# Redesigning a minibinder for ribosome hibernation promoting factor

The target was ribosome hibernation promoting factor from Phycisphaerales, a member of a family that helps bacteria keep idle ribosomes in storage.

Target sequence: MRIEIVGRNLEVTPAIREYAETKSDKLSKVYNGIQMITFRLTREDHHHHGEFGVELVVDVQHHSDFVSHAKGEDLYGAIDAVIQKGTRQLSEHKEKIRDGKR

Starting binder, 81 residues: SIRARVEAIIRRVYNRVMAPFRRIKRAIQQQLQQRQQQQGQQGQEEKEYVEDLLDDIQAAIVRVLGERDILLLDLVDRLFP

The site lay mainly on two target helices, one stretch running from P14 to K29 and the other from L75 to D80, bordered by loops and the strand residues R43 and F52. The binder met it with two helices of its own. Nothing here was measured: all structures and outcomes came from computational prediction. A script chose the replacements, and each mutant was built on and compared with the current lead, the best design up to that point.

## M18F and R63V

The M18F/R63V mutant was predicted to be a far worse binder than the current lead. Binder M18, on helix 1, had only grazed target E18, whereas R63, on helix 2, had rested against target Y19 and Y76 and formed salt bridges with target D74 and D80. The mutant could not be placed reliably on the target. Valine lacks arginine's reach and charge, a plausible cause, though M18F may have contributed.

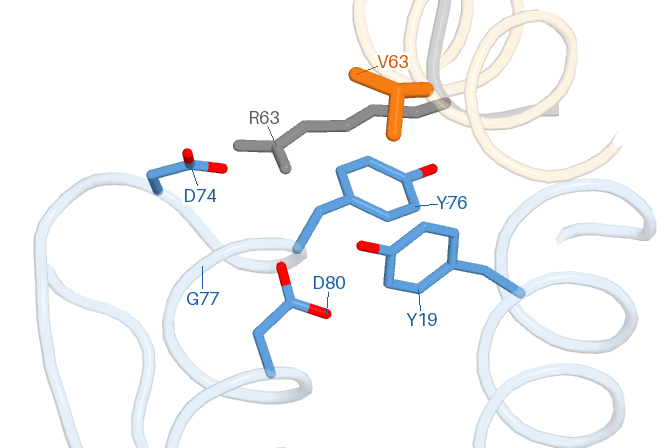
Binder R63V near target Y19, D74, Y76 and D80, with the old side chain gray, the new one orange and target residues blue. Only one of the repeated predictions is pictured each time, with dashes for its possible hydrogen bonds; a bond that most other predictions lack is treated as absent in the text.

## D52L

Applied to the current lead, D52L disfavored binding in the model. The aspartate on binder helix 2 had formed a salt bridge with target K29, which leucine only brushed. Losing that charge pair probably explained the cost.

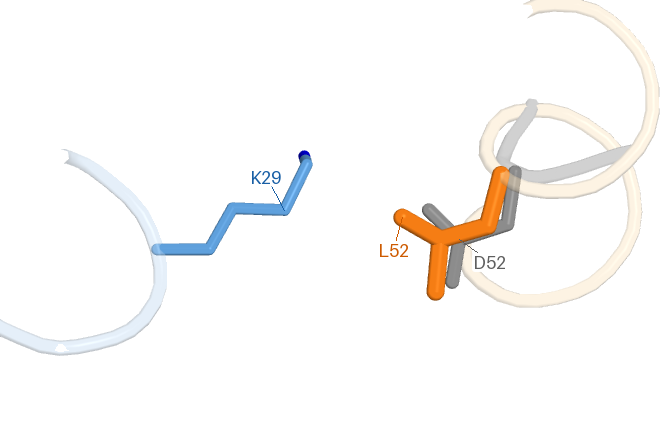
Binder D52L beside target K29.

## R63H and D74Q

The calculations indicated that R63H with D74Q strongly disfavored complex formation. Binder R63 had paired with target D74 and D80, and the binder's own D74 with target R43. Mostly neutral histidine and uncharged glutamine are poor substitutes in salt bridges. No dependable binding geometry emerged, and the blame could not be divided.

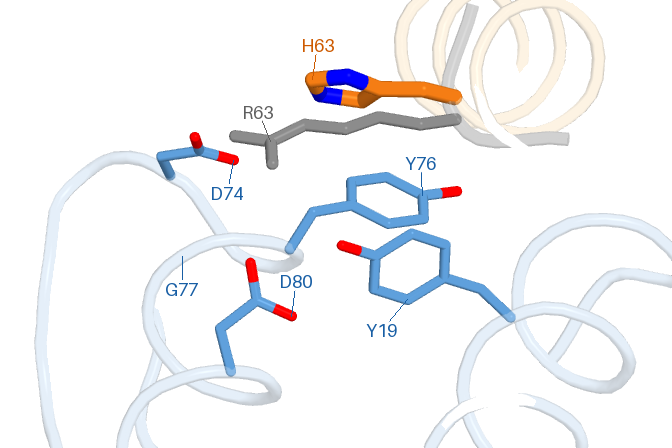
Binder R63H with target Y19, D74, Y76 and D80.

## G66A

Predicted affinity decreased following G66A. Glycine on binder helix 2 had hardly reached target A15 and Y76, while alanine's methyl group pressed against both. Contacts appeared elsewhere too, but binder R63 lost its bridge to target D80 and binder D55 left target T22. Even a methyl may have been enough to shift the helix in this close approach.

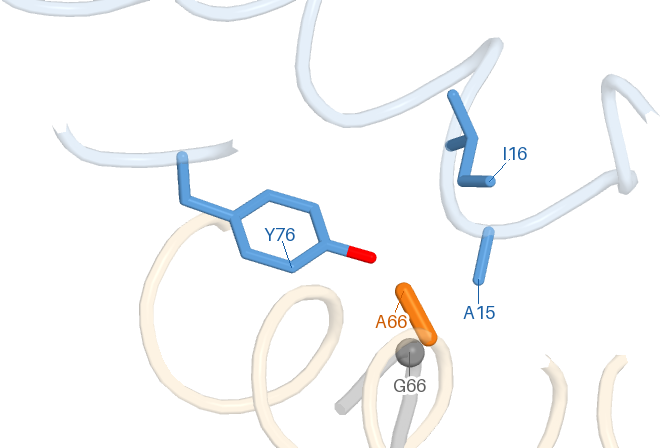
Binder G66A among target A15, I16 and Y76.

## D55L

The binder bearing D55L far outperformed the current lead in the prediction and took its place. The aspartate on binder helix 2 had touched target T22 but sat near target D25, another negative charge. Leucine lay against target T22, D25 and K26, probably relieving repulsion while covering the carbon-rich parts of those side chains. Binder D52 also gained a salt bridge to target K26, and binder Q58 settled against target T22.

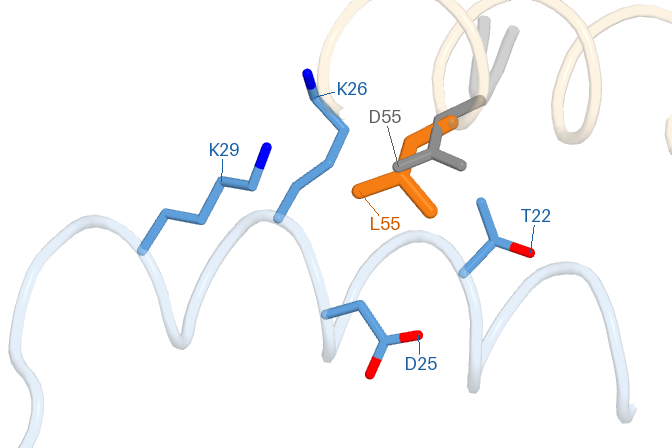
Binder D55L with target T22, D25, K26 and K29.

## L55F and V62T

The L55F/V62T mutant behaved in the model much like the current lead, which was retained. Phenylalanine only skimmed target T22 and D25, and the binder's salt bridges to target K26 disappeared. Further along helix 2, threonine kept valine's contacts with target E18 and Y19 but not A15. New contacts from binder I10 and D69 to target T13 may have offset the losses.

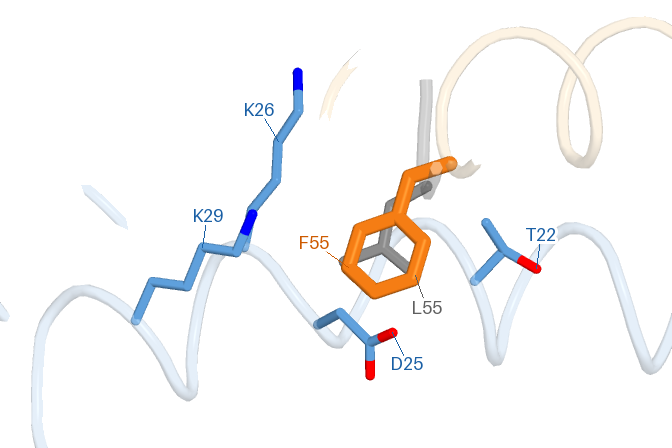
Binder L55F with target T22, D25, K26 and K29.

## V62N

V62N was predicted to bind about as well as the current lead and was not kept. Like valine, asparagine nestled against target A15, E18 and Y19. It added a hydrogen bond to E18, but binder Q58 lost its own bond to that residue, among other shifts. The position seemed to accept small polar side chains as well as valine.

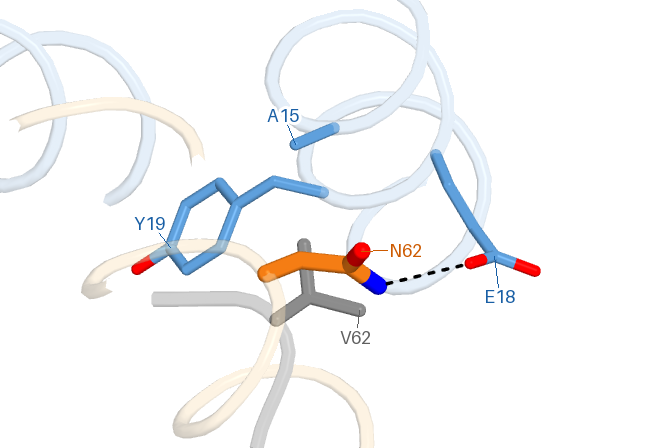
Binder V62N against target A15, E18 and Y19.

## E67F

Applied to the current lead, E67F weakened predicted binding. Glutamate on binder helix 2 had leaned on target Y76, but phenylalanine scarcely met it. Aromatic rings can stack well, yet this one apparently added bulk without finding a fit.

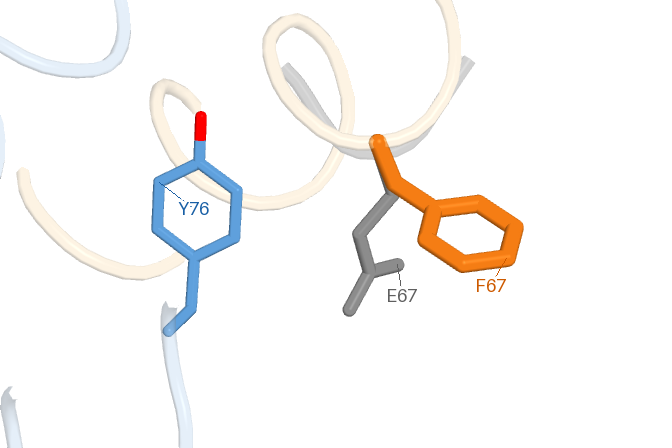
Binder E67F beside target Y76.

## L55F and E67D

The calculations indicated that L55F with E67D strongly disfavored complex formation. This time phenylalanine lay against target T22, K23 and K26, while binder Q58 lost its hold on T22 and binder D52 its bridge to K26. Aspartate 67 kept the contact with target Y76 but brought its negative charge near target D74. Since L55F had been tolerated alongside V62T, that repulsion was a reasonable suspect, though E67D was never tested alone.

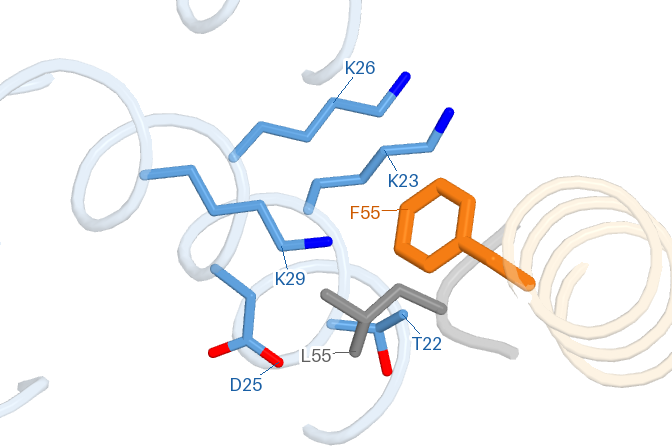
Binder L55F with target T22, K23, D25, K26 and K29.

## Q39H and E67Q

Predicted affinity increased following Q39H and E67Q, and this mutant became the current lead. Position 39, on binder helix 1, made no lasting contact with the target before or after. Glutamine 67 stayed against target Y76 and hydrogen-bonded to target D74, as a neutral amide can beside an acid. Binder R63 also gained a hydrogen bond to target Y19, and binder D74 reached target H49. The contacts pointed toward E67Q, but neither replacement was isolated.

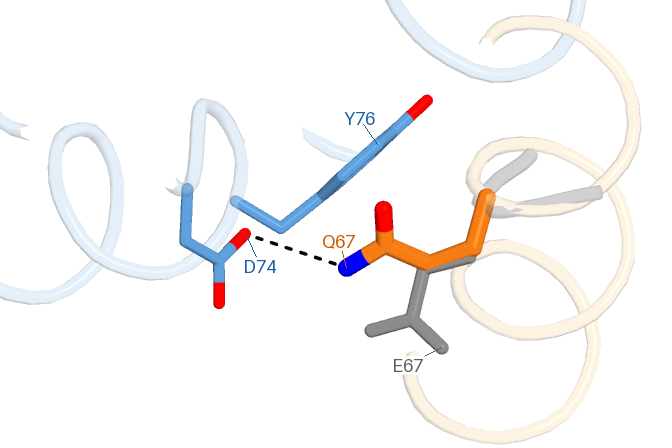
Binder E67Q with target D74 and Y76.

## R63Y

The binder bearing R63Y fell far short of the current lead in the model. Tyrosine still lay against target Y19 and Y76 and hydrogen-bonded to target D74, but the salt bridges to target D74 and D80 were gone, as was the hydrogen bond to Y19. Together with the valine and histidine mutants, this suggested that the pocket needed arginine's long, positively charged side chain.

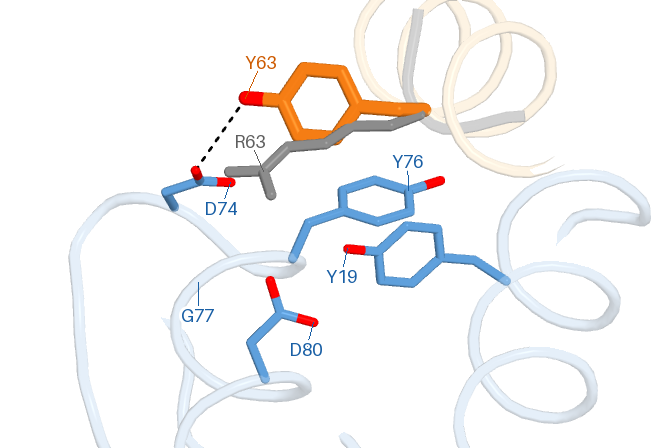
Binder R63Y with target Y19, D74, Y76 and D80.

## D52E

D52E behaved as a severely compromised binder in the prediction. Aspartate had paired with target K26, and the longer glutamate reached both K26 and K29, which looked like a gain. Binder L55 did lose contact with K26, and binder D74 with target H49, but the contacts did not readily explain so large a drop.

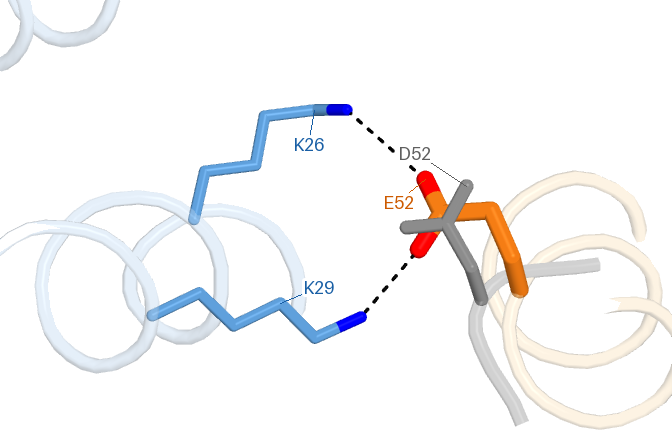
Binder D52E with target K26 and K29.

## A59L and D69Y

The A59L/D69Y mutant was predicted to be a worse binder than the current lead. Alanine on binder helix 2 had touched target Y19, and leucine spread to T22, K23 and K26 as well. Aspartate 69 had lightly brushed target T13 and A15, while tyrosine found no regular partner. Binder Y14 also stopped resting against target E18. Crowding by leucine was possible, but either replacement could have been responsible.

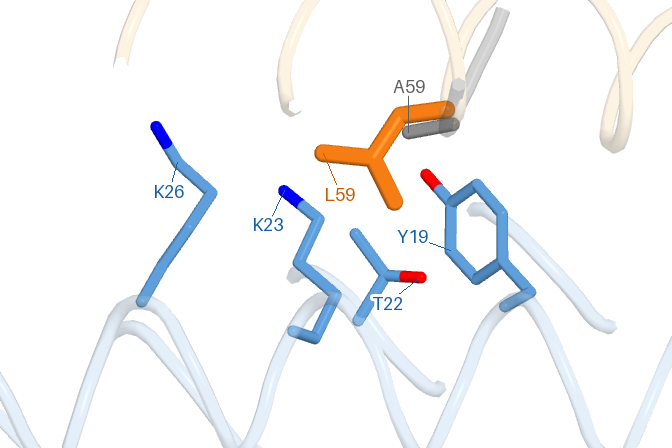
Binder A59L with target Y19, T22, K23 and K26.

## Y14H

Applied to the current lead, Y14H favored binding in the model and was carried forward. On binder helix 1, histidine preserved tyrosine's contacts with target P14, A15 and E18, including the hydrogen bond to E18. Binder M18 now rested against target E18 and binder E51 paired with target K29, although binder Q58 lost its hydrogen bond to target T22. The smaller ring may have let the helices seat better.

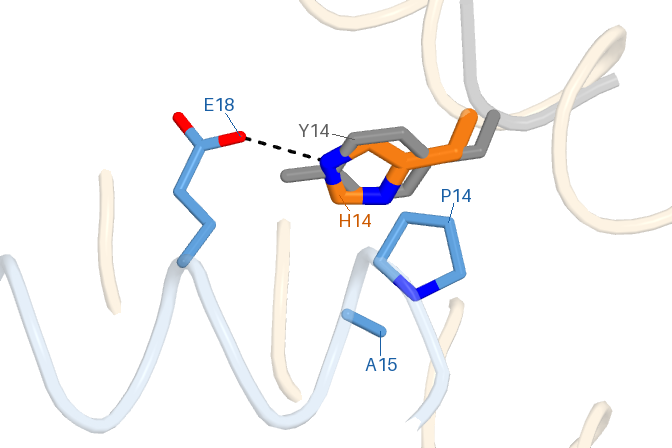
Binder Y14H against target P14, A15 and E18.

## R11K and Q67G

The calculations indicated that R11K with Q67G was roughly neutral toward complex formation, so the current lead stayed. Lysine on binder helix 1 lay against target P14 as arginine had. Glycine gave up the hydrogen bond to target D74 and most contact with target Y76. Meanwhile, the backbone of binder G66 bonded to Y76, and binder I70 reached target L10 and I16. Those gains may have compensated, suggesting that glutamine's hydrogen bond was dispensable.

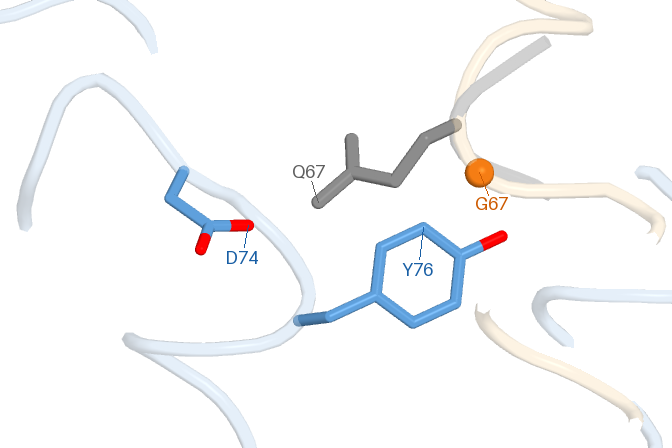
Binder Q67G with target D74 and Y76.

## E7D

Predicted affinity was essentially maintained following E7D, which was not adopted. Both acids on binder helix 1 sat near the negative target E11, so shortening the side chain left the mismatch in place. A new salt bridge from binder R3 to target E11 brought no clear benefit.

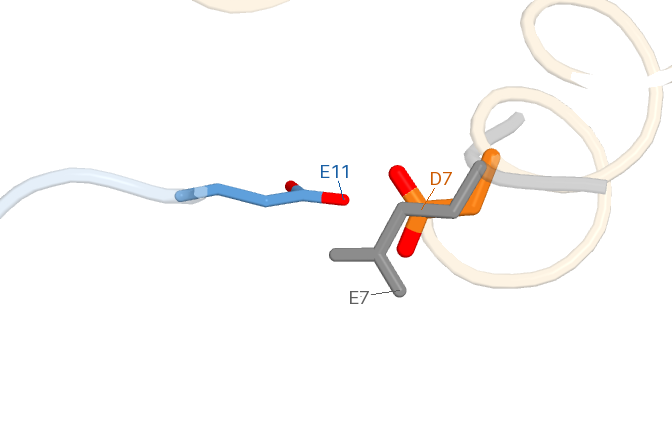
Binder E7D beside target E11.

## The final design

The best design carried Y14H, Q39H, D55L and E67Q. It was predicted to bind far better than the starting design, with a confidently modelled interface.

Final sequence: SIRARVEAIIRRVHNRVMAPFRRIKRAIQQQLQQRQQQHGQQGQEEKEYVEDLLLDIQAAIVRVLGQRDILLLDLVDRLFP

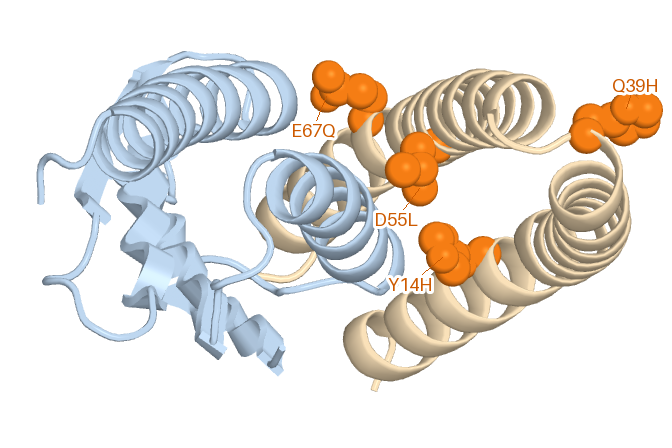
The final complex, with the target pale blue, the binder pale orange and side chains that differ from the start as orange spheres.

## What this target wants from a binder

The predictions favored an interface carried largely by binder helix 2. Position 63 called for arginine, lying against target Y19 and Y76 and pairing with target D74 and D80; every mutant without it fared far worse. Position 55 favored leucine over an acid beside target T22, D25 and K26. Position 52 preferred aspartate near the target's lysines, with neither leucine nor glutamate an adequate substitute. On helix 1, histidine at 14 suited target P14, A15 and E18 better than tyrosine.

Binder position 67 did well with glutamine and, in a paired change, tolerated glycine, while position 62 accepted valine or a small polar residue. Glycine was favored at 66. Alanine at 59 and aspartate at 74, the partner of target R43, seemed worth keeping, although both were changed only alongside other residues.

The predictions argued against acids facing target D25 or D74, phenylalanine at binder position 67, and added bulk where the helices approached closely. Extra contacts alone were a poor guide, since several mutants gained them and were still predicted to bind worse.